# Mutating a minibinder against uracil-DNA glycosylase

Our target was uracil-DNA glycosylase from *Staphylococcus aureus*: MEWSQIFHDITTKHDFKAMHDFLEKEYSTAIVYPDRENIYQAFDLTPFENIKVVILGQDPYHGPNQAHGLAFSVQPNAKFPPSLRNMYKELADDIGCVRQTPHLQDWAREGVLLLNTVLTVRQGEANSHRDIGWETFTDEIIKAVSDYKEHVVFILWGKPAQQKIKLIDTSKHCIIKSVHPSPLSAYRGFFGSKPYSKANAYLESVGKSPINWCESEA

We began with this 79-residue minibinder: NEFEEELAGLIDKNKEKVAERMLAAYRKYGAKEFKALVKKPLMKLYEKDEVQFPKLVDVLFDLFEKNGVDTEELFEGID

Let me show you the site. At its centre, a target loop presented P183, L184, Y187 and R188. The binder's helices surrounded L184 with hydrophobic side chains and met R188 with three acids, D58, D62 and E65. Target P82, R85 and N86 lay by binder helix 3, while target Q58, K159 and P160 met the binder's C-terminal stretch.

Every structure and outcome here came from computation, and none was measured at the bench. Each variant was compared with the parent sequence, meaning the best design up to that point.

## E72W

E72W was predicted to bind about as well as the parent sequence, and was not kept. Glutamate had rested against target K159. Tryptophan also reached target V179 and S185, but touching more surface brought no evident benefit.

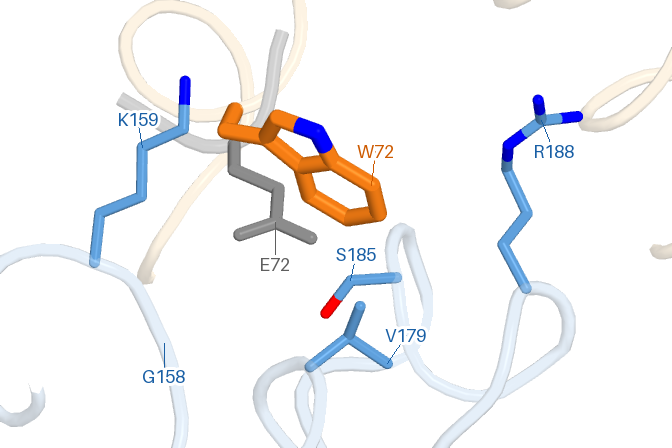
E72W near target K159, V179 and S185, with the old side chain gray, the new one orange and target residues blue. These views use one predicted model apiece and draw its polar contacts as dashes; only those that persist from model to model count as bonds in the text.

## P54I and E76L

Together, P54I and E76L were predicted to bind slightly better, and both were carried forward. Isoleucine, like proline, lay against target Y187. Leucine gave up a hydrogen bond to target Q58 but still touched Q58 and P160, and added H180. Two hydrogen bonds disappeared elsewhere, so nonpolar packing may have narrowly outweighed the polar losses.

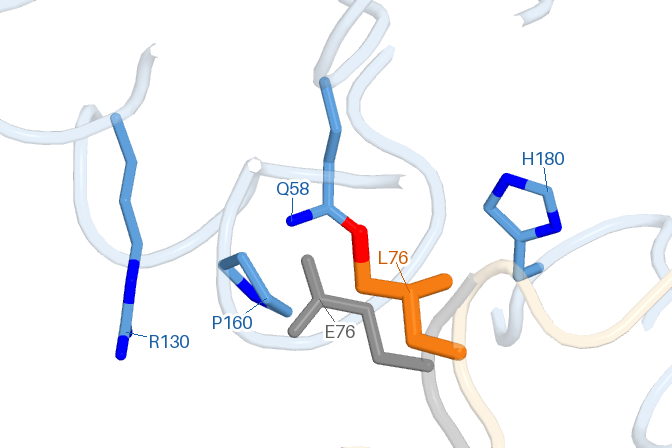
E76L beside target Q58, P160 and H180.

## F61L

With F61L, predicted binding was better, and this became the parent sequence. Phenylalanine had touched target L184 and R188, whereas leucine touched only R188. Meanwhile, binder Y46 regained a hydrogen bond to target N86. Perhaps leucine let the helices settle more comfortably.

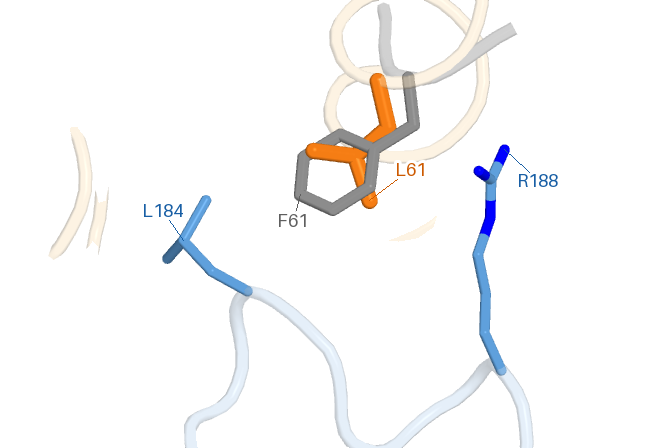
F61L beside target L184 and R188.

## F75Y

Adding one hydroxyl, with F75Y, gave a variant predicted to bind worse. The ring stayed on target L184 and also reached S185. Its hydroxyl found no hydrogen bond to the target, so the cost may have come from burying an unpaired polar group.

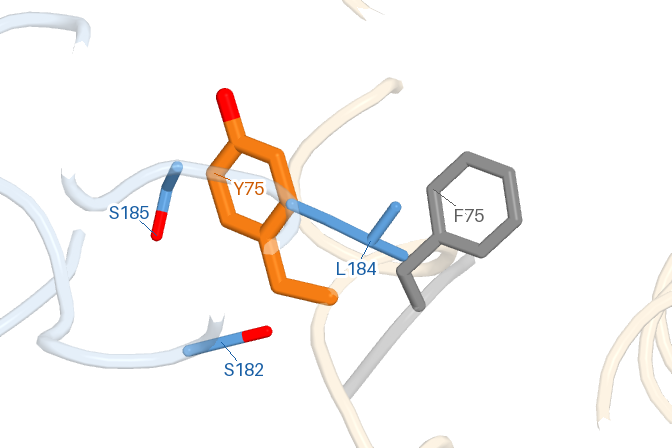
F75Y near target S182, L184 and S185.

## I54Y

I54Y was also predicted to bind worse. Tyrosine kept the contact with target Y187, added P183 and hydrogen-bonded to N86. However, binder Y46 lost its own bond to N86, and binder E50 lost one to Y187. The ring seemed to gain at its neighbours' expense.

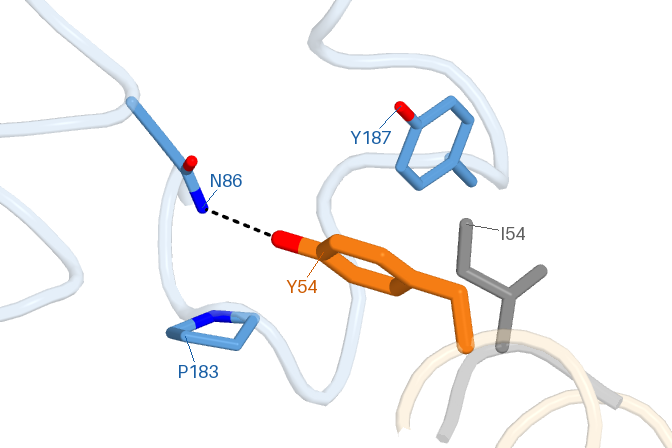
I54Y with target N86, P183 and Y187.

## Y46E and D79L

The variant carrying Y46E and D79L was predicted to bind far worse. Glutamate formed a salt bridge with target R85, but lost tyrosine's contacts with P82 and N86. Leucine exchanged aspartate's hydrogen bonds to target S83 for contact with P183 and L184. Either trade, or both, could have done the damage.

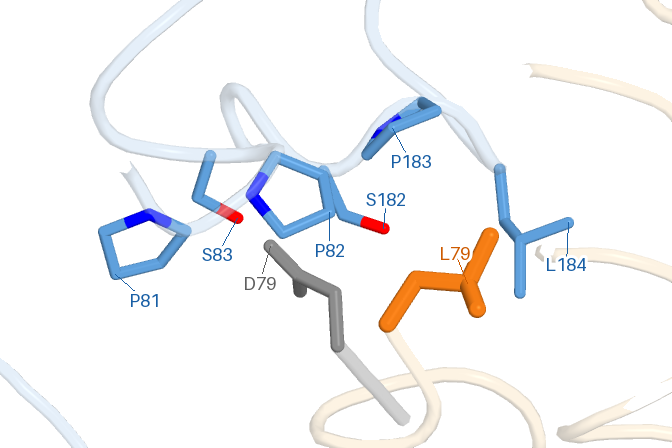
D79L among target P82, S83, P183 and L184.

## E50L

E50L left predicted binding essentially unchanged, and was set aside. Leucine stayed against target Y187, without glutamate's hydrogen bond to it or the salt bridge to target K89. Those links appeared dispensable here, although new contacts elsewhere may have compensated.

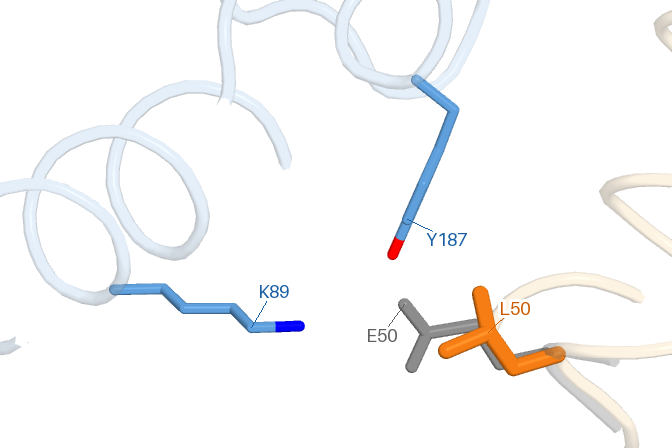
E50L beside target K89 and Y187.

## F34V and Y46L

Combining F34V with Y46L made predicted binding worse. Leucine still touched target P82 and P183, but could not hydrogen-bond to N86. Position 34 had no lasting target contact before or after, though shrinking it might have disturbed the binder's own fold.

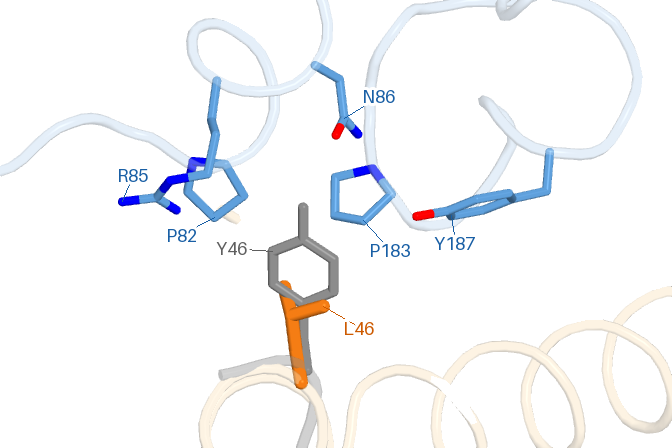
Y46L near target P82, N86 and P183.

## Y46V

On its own, Y46V was predicted to bind worse. Tyrosine had covered target P82 and P183 and bonded to N86, while valine only grazed R85, P183 and Y187. Aromatic rings stack well on prolines, and valine was probably too short to fill this space.

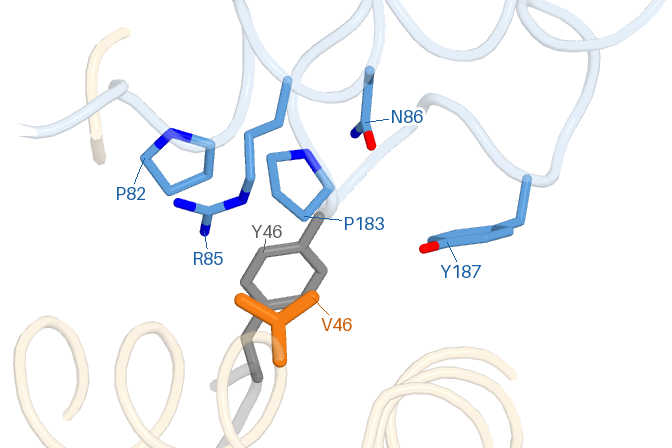
Y46V with target P82, R85, P183 and Y187.

## K39T and E72D

K39T with E72D made little difference to predicted binding, so neither was retained. Threonine lost only a glancing contact with target H62. Aspartate preserved glutamate's hydrogen bond to the backbone of target K159 and added contact with G158, suggesting that either acid could serve.

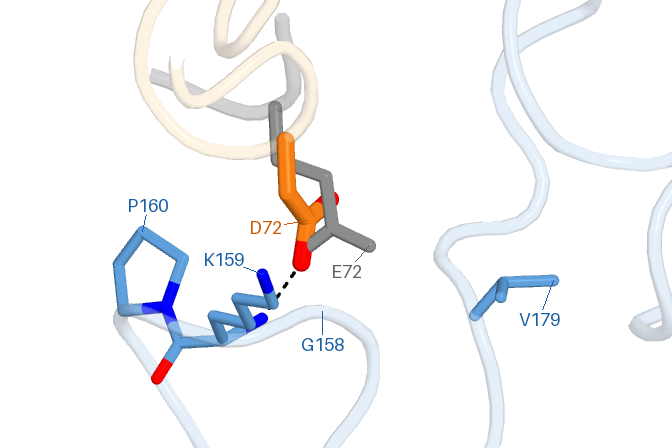
E72D beside target G158 and K159.

## I54F and D79R

Predicted binding was worse with I54F and D79R. Phenylalanine extended from target Y187 to P183 and F191. Arginine left target P82 and S83 to bond with Q58, D59 and P60. Elsewhere, binder E50 lost its hydrogen bond to Y187 and binder D62 its salt bridge to target R188, which may have outweighed those gains.

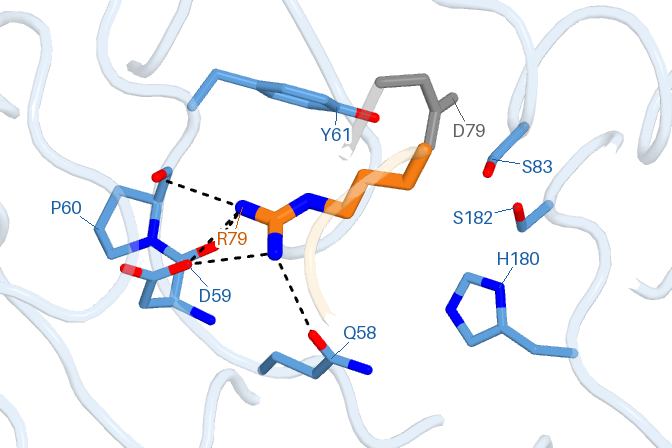
D79R among target Q58, D59, P60 and S83.

## F53W and D79Y

The pair F53W and D79Y was likewise predicted to bind worse. Tryptophan added a hydrogen bond to the backbone of target P183 and contact with Y187, while tyrosine traded target S83 for L184. Binder Y46 came off target P82, and binder I78 off L184, so the larger rings may have displaced existing packing.

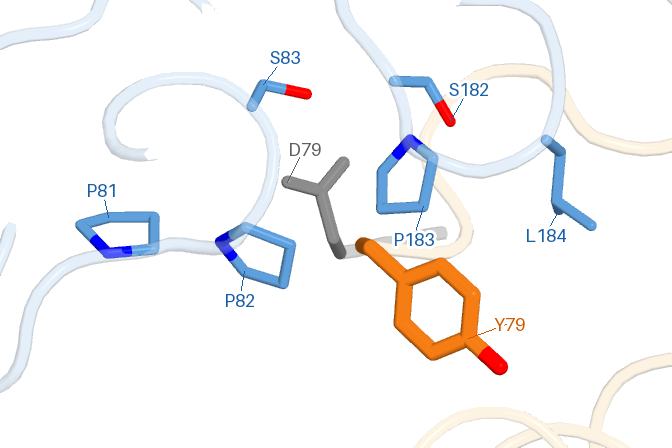
D79Y near target P82, S83 and L184.

## Y29K and L61F

Y29K with the reversion L61F gave worse predicted binding. Neither residue at 29 held a steady target contact. Phenylalanine recovered target L184, but binder D58 and E72 lost hydrogen bonds to the target. This agreed with the earlier preference for leucine, although Y29K could have contributed.

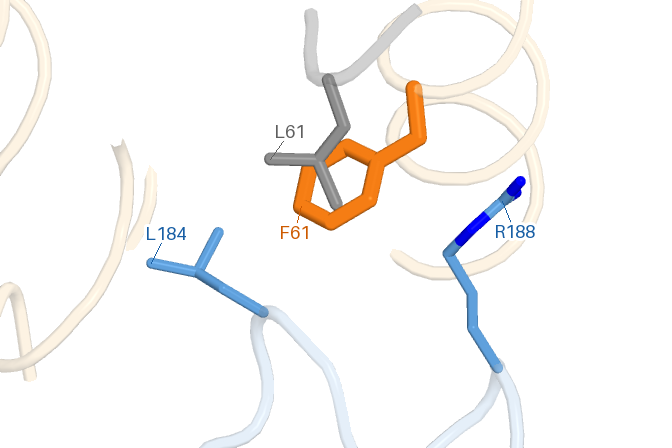
L61F beside target L184 and R188.

## L76H and D79S

A variant with L76H and D79S was predicted to bind much like the parent sequence, which stayed in place. Where leucine had simply touched target Q58, histidine hydrogen-bonded to Q58, D59 and N127. Serine lost aspartate's bonds to target S83, so gains and losses may have cancelled.

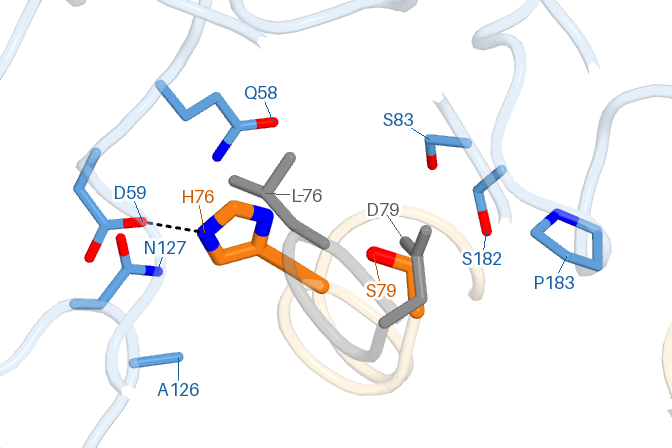
L76H and D79S with target Q58, D59, S83 and N127.

## F53M and I54W

F53M and I54W together were predicted to bind worse. Methionine retained target P183 and L184, and tryptophan stayed on target Y187, adding a hydrogen bond to its backbone. The contacts did not explain the decline, though it echoed the earlier aromatics at 54.

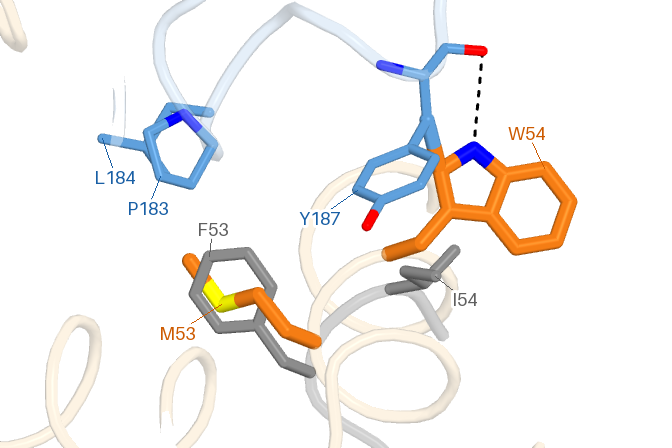
F53M and I54W near target P183, L184 and Y187.

## E50L and D58F

When E50L came with D58F, predicted binding was worse. Leucine again shed its polar links. Phenylalanine lay against target Y187 and R188, but aspartate's salt bridge and backbone hydrogen bond to R188 vanished, as did the bridge from binder D62. Since E50L alone had been neutral, D58F was the likelier cause.

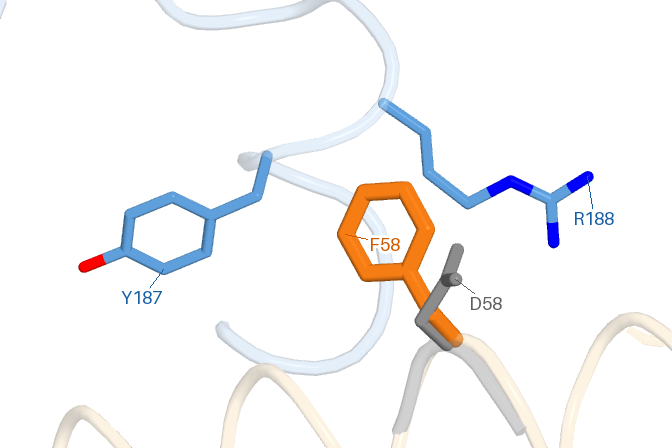
D58F beside target Y187 and R188.

## Y46W and D79W

The variant with Y46W and D79W was predicted to bind better, and became the parent sequence. W46 kept target P82 and P183, added R85, and hydrogen-bonded to Y187 instead of N86. W79 gave up target S83 and spanned P82, P183 and L184. Two broad rings plausibly suited these prolines, but neither mutation was tested alone.

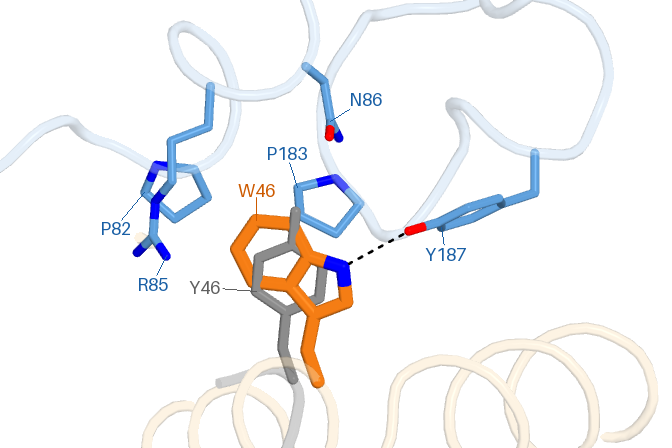
Y46W among target P82, R85, P183 and Y187.

## F53M and L61T

Against that parent sequence, F53M with L61T was predicted to bind worse. Methionine kept target L184 but lost phenylalanine's contacts with P183 and Y187. Threonine still touched target R188, while binder E47 and E50 lost their salt bridges. Thinner packing at 53 may have mattered, as may threonine's poor fit in helices.

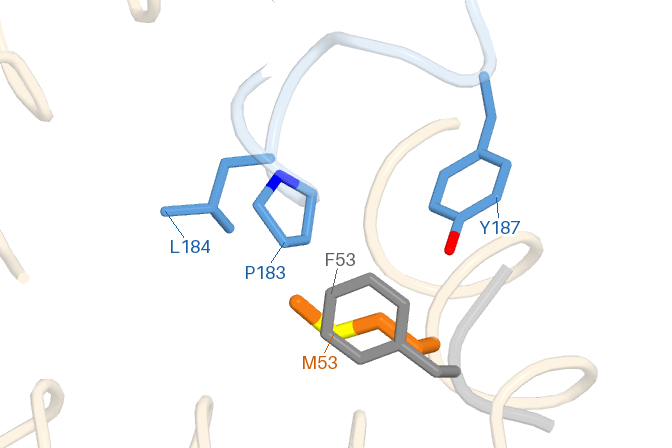
F53M near target P183, L184 and Y187.

## P54I, E76L, F61L, Y46W and D79W together

The best design overall carried these five mutations, and was predicted to bind far better than the start, with a confidently modelled interface.

Here is its sequence: NEFEEELAGLIDKNKEKVAERMLAAYRKYGAKEFKALVKKPLMKLWEKDEVQFIKLVDVLLDLFEKNGVDTEELFLGIW

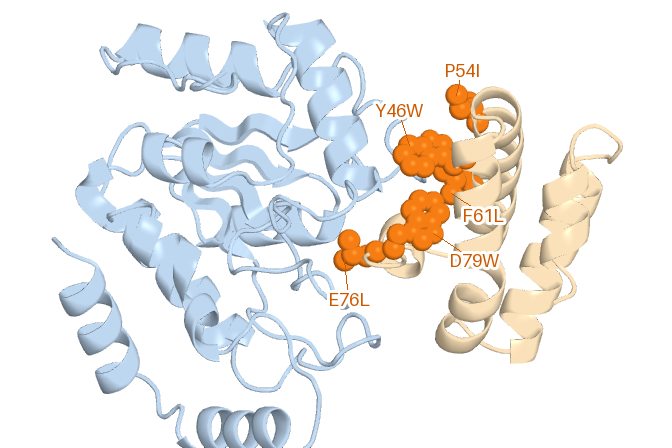
The final complex, with the target pale blue, the binder pale orange and the mutated side chains as orange spheres.

So what did this target want? The predictions favored a hydrophobic cover over target P183, L184 and Y187, supplied by binder F53, I54, V57, F75 and I78. They favored a large aromatic at 46 against target P82 and P183, and did best with tryptophans at both 46 and 79. Medium aliphatic side chains suited 54 and 61, and leucine served at 76.

Around that core, the favored design met positive charges with acids, above all binder D58, D62 and E65 around target R188. The acids at 50 and 72 were more readily replaced.

The things to avoid, by these predictions, were smaller nonaromatic residues at 46, aromatics at 54, phenylalanine at 61 and a hydroxyl on the ring at 75. Replacing F53 or D58 also looked unfavorable, though that evidence came only from paired mutations. Extra contacts often failed to improve predicted binding when they cost neighbouring residues their own.